# Design review: an antibody Fv against a Roadblock/LAMTOR2 domain-containing protein

The binder covered two adjoining surfaces of a Roadblock/LAMTOR2 domain-containing protein: a helical face with a largely nonpolar middle and charged ends, and a loop bearing a phenylalanine. All structures and binding outcomes here were computed, and none was measured.

Target sequence: MSEEITGILNSLKSIKGVHGAVLIEKFGLIKGSALPGWVDQEAVAAMVTLILKASQRASKELEQGQFFSAIIESEKGKILFSEIKGSILCIITTKETKLGIINLKLDAASSALEDVI

Starting Fv: VH: QVQLQQWGAGLLKPSETLSLTCAVYGGSFRSIFWSWIRQPPGKGLEWIGEILADLYTDYNPSLKSRVTMSVDTSKNQFSLKVSSVTAADTAVYFCARISYEGGSFGVWGKGTTVTVSS VL: QSVLTQPPSASGTPGQRVSISCSGSSSNFADMTVWWYQQLPGTAPKLLIFLNNKRPSGVPDRFSGSKSGTSASLAISGLRSEDEADYYCAAAEDVSSPWVFGTGTKVTVL

Predicted structure:
Amino acid sequence: MSEEITGILNSLKSIKGVHGAVLIEKFGLIKGSALPGWVDQEAVAAMVTLILKASQRASKELEQGQFFSAIIESEKGKILFSEIKGSILCIITTKETKLGIINLKLDAASSALEDVI
Amino acid sequence: QVQLQQWGAGLLKPSETLSLTCAVYGGSFRSIFWSWIRQPPGKGLEWIGEILADLYTDYNPSLKSRVTMSVDTSKNQFSLKVSSVTAADTAVYFCARISYEGGSFGVWGKGTTVTVSS
Amino acid sequence: QSVLTQPPSASGTPGQRVSISCSGSSSNFADMTVWWYQQLPGTAPKLLIFLNNKRPSGVPDRFSGSKSGTSASLAISGLRSEDEADYYCAAAEDVSSPWVFGTGTKVTVL
């Protein structure tokens, strides 16, 4: 069951400025999410998958190797992607969220996620 | 409960263009990857390509010079065209979508048999 | 580079265990993830195993998958007459790579 994964994702959502988090396994499988209930999770998974396809293709074509992470910065916020043991953690934040604070909590969450896979 | 219904011409002459359509019922259309997969008689499956709305297409490299996929979002339909067909294009053609529980093709149409005459 | 190799056939009697191998011709197969499909006569394929060794809801646990090194395997334990079908592996290296399918294995229940 993904109760442990959801708990970890909710701990990320508790960080000031984090709107939500979702863990997508390879090829678009949702392993867990901490998103508002009105959000269409299948659509989010498809959009995240599209971004991953483009990112991995760009990394390969520019001879940069395997994709590990990305940040999309937009008018109202950031979307962070971080690879964890073959899965992708996607975090949605406000514009003002400090990456340093997110990185500390992300390291802890990544370690916990790796233990539950 | 997503269901796929597919149709198109089943008998073609060499050099004609194969054209198939798949209609999607009971689920989201615009934010989902849709695929075509074919199966020649007595042979295995071959992935043809995938499409996400008007944003993204990707084709099997061995077929990409002859393949075009498109969508009609007003009708929740996606289509396949294969130009310059030969007998090698004779197959059962399936439309399919990725199951997000399985990460691979979990919902399939019933298939359309396409025969290219000699 | 676009085809995974499977034995063309396999057979067993009811209750036996049947295994089907799947391998790629390139060294990249070790980095690929594998799916398995069952295709009953006259029907579309049905997903049996995903992400190397996981079963979707509704697939009996007598179906199991494994992957190691350059080879993947589907095992059917407690073989039943209804398992007579064609079985295909499919694989991809990552989300940006095209899908490849195996040549298929016809399982016969004797």
């Amino acid at each position: 069951m993904s109760e442990e994964i959801t708990g970890i994702l909710n701990s990320l959502k508790s960080i000031k400025g984090v709107h939500g988090a979702v863990l997508i396994e390879k090829f678009g499988l949702i392993k867990g999410s901490a998103l508002p209930g009105w959000v269409d999770q299948e659509a989010v998974a498809a959009m995240v998958t599209l971004i991953l396809k483009a990112s991995q293709r760009a990394s390969k074509e520019l001879e940069q190797g395997q994709f590990f992470s990305a940040i999309i910065e937009s008018e109202k916020g950031k979307i962070l992607f971080s690879e964890i043991k073959g899965s992708i953690l996607c975090i949605i934040t406000t514009k003002e969220t400090k990456l340093g604070i997110i990185n500390l909590k992300l390291d802890a969450a990544s370690s916990a996620l790796e233990d539950v896979i | 409960q997503v269901q796929l219904q597919q149709w198109g011409a089943g008998l073609l002459k060499p050099s004609e263009t194969l054209s198939l359509t798949c209609a999607v019922y009971g689920g989201s259309f615009r934010s989902i990857f849709w695929s075509w997969i074919r199966q020649p008689p007595g042979k295995g499956l071959e992935w043809i390509g995938e499409i996400l709305a008007d944003l993204y297409t990707d084709y099997n490299p061995s077929l990409k010079s002859r393949v075009t996929m498109s969508v009609d979002t007003s009708k929740n339909q996606f289509s396949l065209k294969v130009s310059s067909v030969t007998a090698a294009d004779t197959a059962v053609y399936f439309c399919a979508r990725i199951s997000y529980e399985g990460g691979s093709f979990g919902v399939w149409g019933k298939g359309t048999t396409v025969t290219v005459s000699s | 580079q676009s085809v995974l190799t499977q034995p063309p056939s396999a057979s067993g009697t009811p209750g036996q265990r049947v295994s089907i191998s799947c391998s790629g011709s390139s060294s990249n197969f070790a980095d690929m993830t594998v799916w398995w499909y069952q295709q009953l006569p006259g029907t579309a394929p049905k997903l049996l195993i995903f992400l190397n060794n996981k079963r979707p809801s509704g697939v009996p646990d007598r179906f199991s998958g494994s992957k190691s090194g350059t080879s993947a395997s589907l095992a059917i334990s407690g073989l039943r007459s209804e398992d007579e079908a064609d079985y295909y592996c499919a694989a991809a290296e990552d989300v940006s790579s095209p899908w490849v399918f195996g040549t298929g294995t016809k399982v016969t229940v004797l």

Binder residues are marked HC (heavy chain) or LC (light chain), and unmarked residues belong to the target. Numbering runs sequentially along each chain and follows no antibody scheme.

The helical face ran from Glu42 to Arg57 and lay mostly under the heavy chain. The loop, Lys26 to Ile30, presented Phe27 to the light chain.

## CDR-L3, between the loop and the helix

Relative to the starting design, LC Ala92Trp was predicted to strongly disfavor complex formation. The alanine had rested against Phe27, alongside LC Trp35 and LC Trp99. The candidate could not be placed reliably on the target, which suggested that this pocket had no room for another large ring.

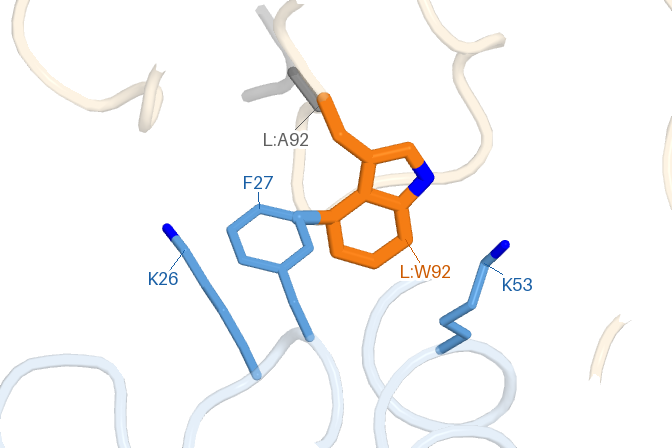
LC Ala92Trp is shown with the old side chain in gray, the new one in orange, and target Lys26, Phe27 and Lys53 in blue. Dashes in these pictures mark polar contacts in a single prediction; the description keeps to bonds found in a majority of the models.

The computed outcome for LC Glu93Lys was a wash. Both side chains only grazed Lys26 and Phe27, which may be why the charge reversal was tolerated. LC Asp94 and LC Ser96 lost their polar links to Lys60 at no apparent net cost.

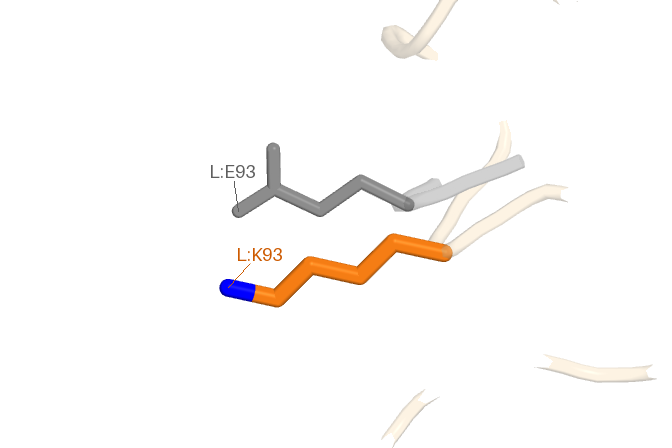
LC Glu93Lys is shown with no target residue close enough to draw.

The LC Ser96Thr candidate was modelled to bind about as tightly as the starting design, which remained the current lead. The serine's hydrogen bond to Lys60 gave way to threonine packing against Lys53 and Gln56, apparently an even trade.

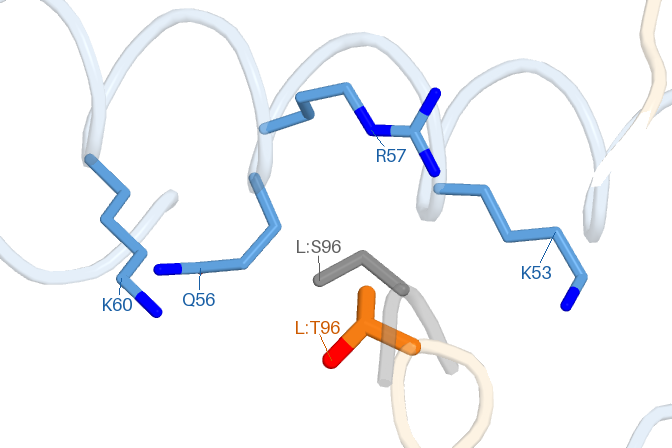
LC Ser96Thr is shown with target Lys53, Gln56, Arg57 and Lys60.

## CDR-H3, near Glu42 and Phe27

Carrying HC Arg97Phe, the binder was expected to attach less firmly. The arginine had formed a salt bridge with Glu42, which phenylalanine cannot do. No dependable bound structure emerged, so the cause could have been either the missing charge or a disturbed base of CDR-H3.

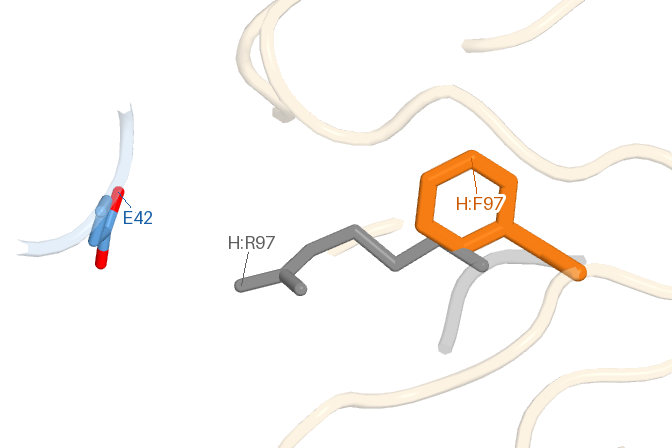
HC Arg97Phe is shown with target Glu42.

HC Gly103Arg pushed predicted binding upward, and this candidate became the current lead. The glycine had only brushed Phe27, whereas the arginine lay against Phe27 and Thr49 and made a backbone-to-backbone hydrogen bond with Phe27. HC Asp58 also gained a salt bridge to Lys53. These additions apparently outweighed placing a positive charge near that same lysine.

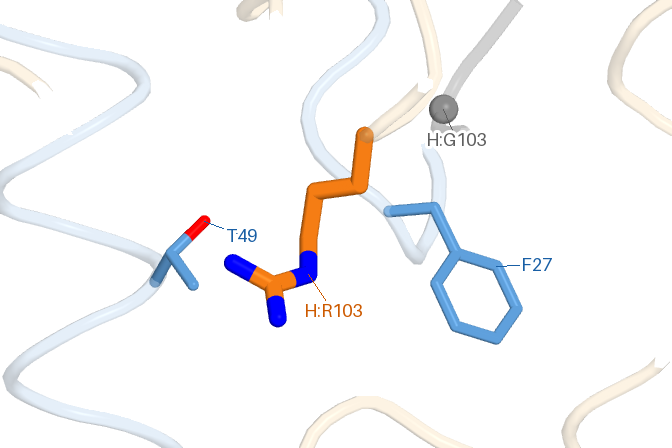
HC Gly103Arg is shown with target Phe27 and Thr49.

When introduced into that lead, HC Arg103Thr impaired computed binding, so the arginine stayed. Threonine held no lasting contact with the target, and the bridge from HC Asp58 to Lys53 disappeared. Taken with the glycine result, this suggested that the position needed a side chain long enough to reach Phe27 and Thr49.

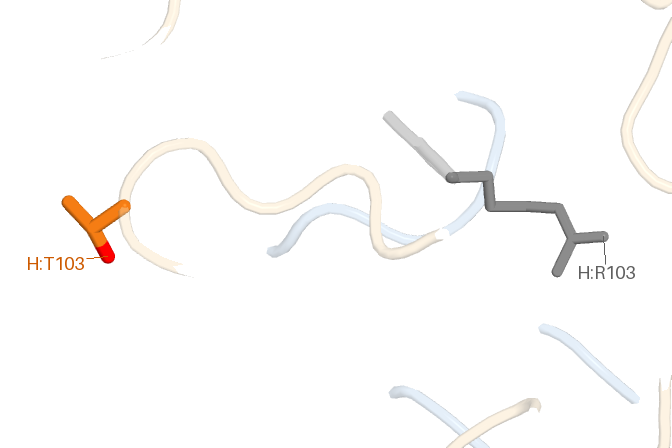
HC Arg103Thr is shown with the old binder laid onto the new pose and no target residue close enough to draw.

Relative to the current lead, HC Gly106Asp seemed to favor complex formation in the prediction, and it was carried forward. Neither residue made a stable contact with the target, so the effect was probably indirect, perhaps through the shape of CDR-H3. HC Glu101 gained a hydrogen bond to the Ile30 backbone, while Glu42 exchanged its salt bridge with HC Arg97 for hydrogen bonds with HC Ser28 and HC Ser31.

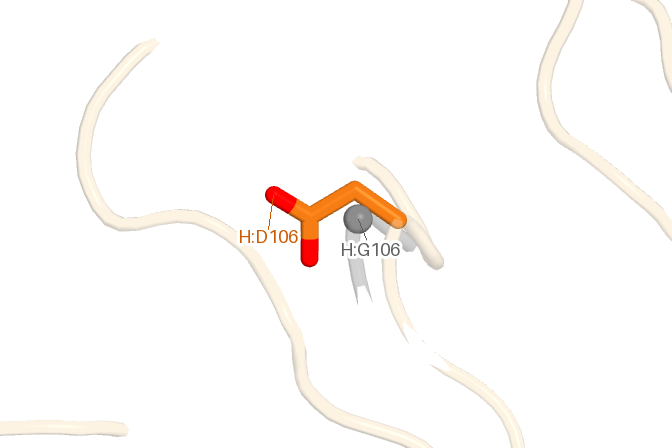
HC Gly106Asp is shown with no target residue near enough to include.

## CDR-L3 and CDR-H2, around Lys53

Against the current lead, the predicted outcome for LC Val95Trp was a loss. Valine had fitted among Phe27, Thr49, Leu52 and Lys53. Tryptophan kept the backbone hydrogen bond to Lys53 and spread along Glu25 to Gly28, but both this position and HC Asp58 stopped packing against Lys53. The larger ring may have unsettled the fit around that lysine, even while touching more of the target.

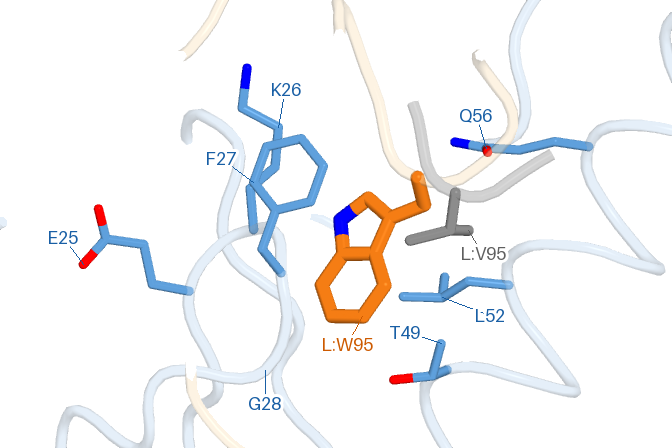
LC Val95Trp is shown with target Glu25 to Gly28, Thr49, Leu52 and Gln56.

The HC Tyr56Asp candidate was computed to bind about as tightly as the current lead and was not kept. Tyrosine had leaned on Leu50 and Lys53. Aspartate still met Leu50 and formed a salt bridge with Lys53, so charge pairing plausibly made up for the missing ring.

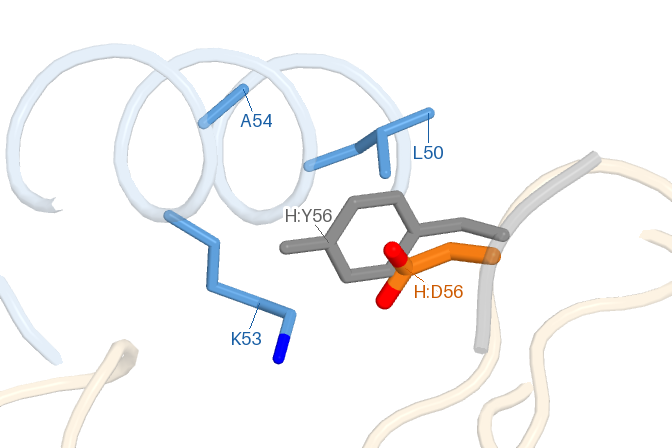
HC Tyr56Asp is shown with target Leu50, Lys53 and Ala54.

## The light-chain rim

Carrying LC Thr33Glu, the binder was expected to attach with about equal firmness. This CDR-L1 position lay against Phe27 with either side chain, and the added negative charge formed no salt bridge with nearby Lys26.

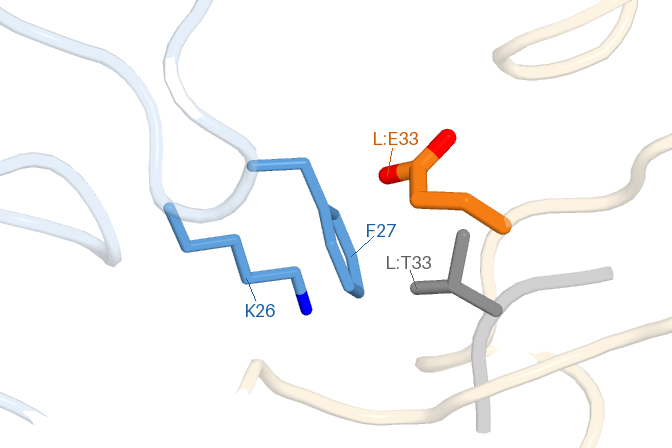
LC Thr33Glu is shown with target Lys26 and Phe27.

LC Ser96Thr, now made in the current lead, left predicted binding about where it was. Here the serine had been hydrogen-bonded to Gln56, and the threonine packed against that residue instead. Exchanging a polar contact for packing again appeared neutral.

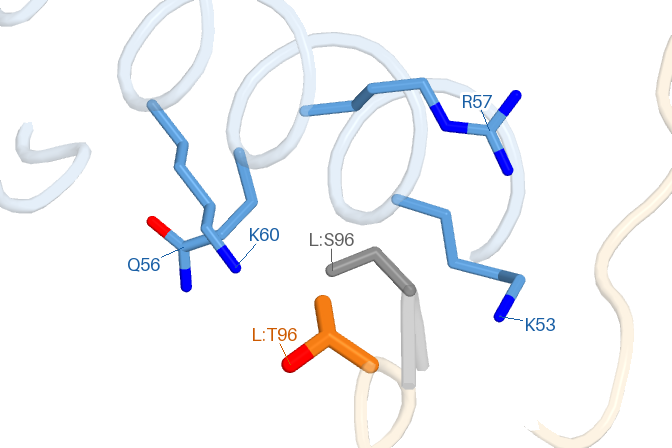
LC Ser96Thr is shown in this background with target Lys53, Gln56, Arg57 and Lys60.

Introducing LC Glu93Asn had no appreciable effect on modelled binding. A backbone hydrogen bond to Lys26 persisted through the substitution. As with lysine earlier, the side chain seemed to matter little. None of these rim substitutions was retained.

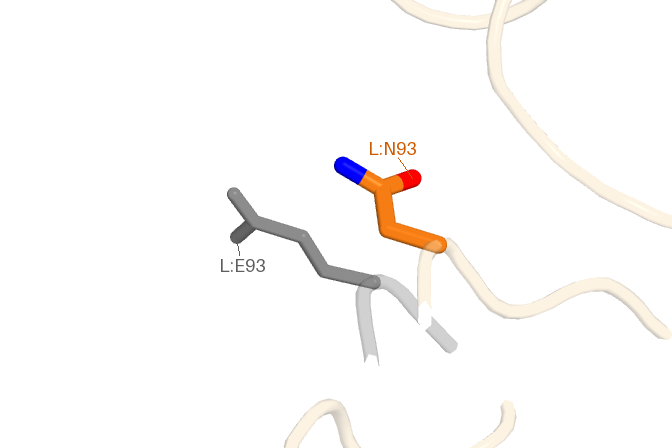
LC Glu93Asn is shown with no target residue close enough to draw.

## The heavy chain across the helix and loop

Relative to the current lead, HC Glu50Leu was predicted to disfavor complex formation severely. This CDR-H2 glutamate had formed a salt bridge with Lys53, and the leucine candidate gave no trustworthy binding arrangement. A likely explanation was that Lys53, surrounded by binder side chains, needed a countercharge at this spot.

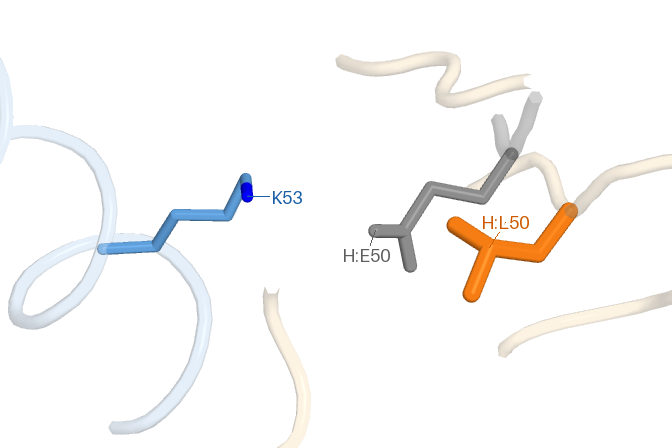
HC Glu50Leu is shown with target Lys53.

The computed outcome for HC Tyr100Asn was a gain, and the candidate became the current lead. This CDR-H3 tyrosine had lain against Glu42 and Ala45. Asparagine hydrogen-bonded to the Glu42 backbone and packed against Ala46, which HC Phe33 now also contacted. The smaller polar side chain may have let the helix sit closer, outweighing the loss of the HC Ser28 and HC Ser31 hydrogen bonds to Glu42.

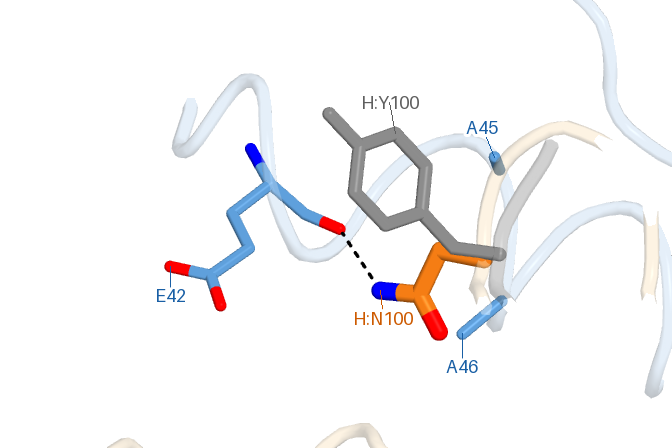
HC Tyr100Asn is shown with target Glu42, Ala45 and Ala46.

HC Gly102Val pushed predicted binding sharply downward and was not kept. The glycine had made a backbone-to-backbone hydrogen bond with Phe27, whereas valine only skimmed Leu29. Heavy-chain packing against Ala43, Ala46 and Ala54 was also lost. A branched side chain probably prevented the close approach or backbone conformation that glycine allowed.

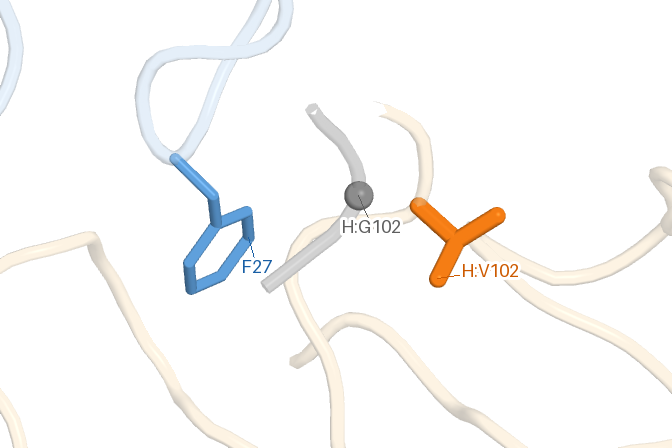
HC Gly102Val is shown with target Phe27.

## The interface as a whole

The best design in the series carried HC Tyr100Asn/Gly103Arg/Gly106Asp with an unchanged light chain. Its predicted binding was far better than that of the starting design, and its interface was modelled with confidence.

Final Fv: VH: QVQLQQWGAGLLKPSETLSLTCAVYGGSFRSIFWSWIRQPPGKGLEWIGEILADLYTDYNPSLKSRVTMSVDTSKNQFSLKVSSVTAADTAVYFCARISNEGRSFDVWGKGTTVTVSS VL: QSVLTQPPSASGTPGQRVSISCSGSSSNFADMTVWWYQQLPGTAPKLLIFLNNKRPSGVPDRFSGSKSGTSASLAISGLRSEDEADYYCAAAEDVSSPWVFGTGTKVTVL

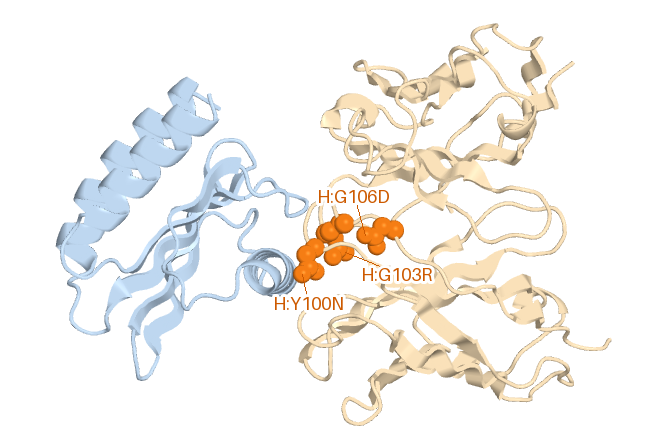
The final complex is shown with the target in pale blue, the binder in pale orange, and the HC Tyr100Asn/Gly103Arg/Gly106Asp side chains as orange spheres.

At the target loop, the predictions favored enclosing Phe27 with a small residue at LC 92, a compact nonpolar one at LC 95 and a long one such as arginine at HC 103, supported by LC Thr33, LC Trp35 and LC Leu51. They also favored glycine at HC 102, for backbone pairing with Phe27, and aspartate at HC 106, which probably acted indirectly.

On the helix, they favored an acidic partner for Lys53 at HC 50 and a small hydrogen-bonding residue such as asparagine at HC 100. HC Asp58 paired with Lys53 and Arg57, while HC Phe33 and HC Leu52 covered the nonpolar patch around Leu50, although those positions were never varied. The substitutions tried at HC 56, LC 33, LC 93 and LC 96 made little predicted difference.

The predictions argued most strongly against bulk at LC 92, a branched side chain at HC 102 and a nonpolar replacement at HC 50. They also disfavored tryptophan at LC 95, phenylalanine in place of HC Arg97 and a short side chain at HC 103.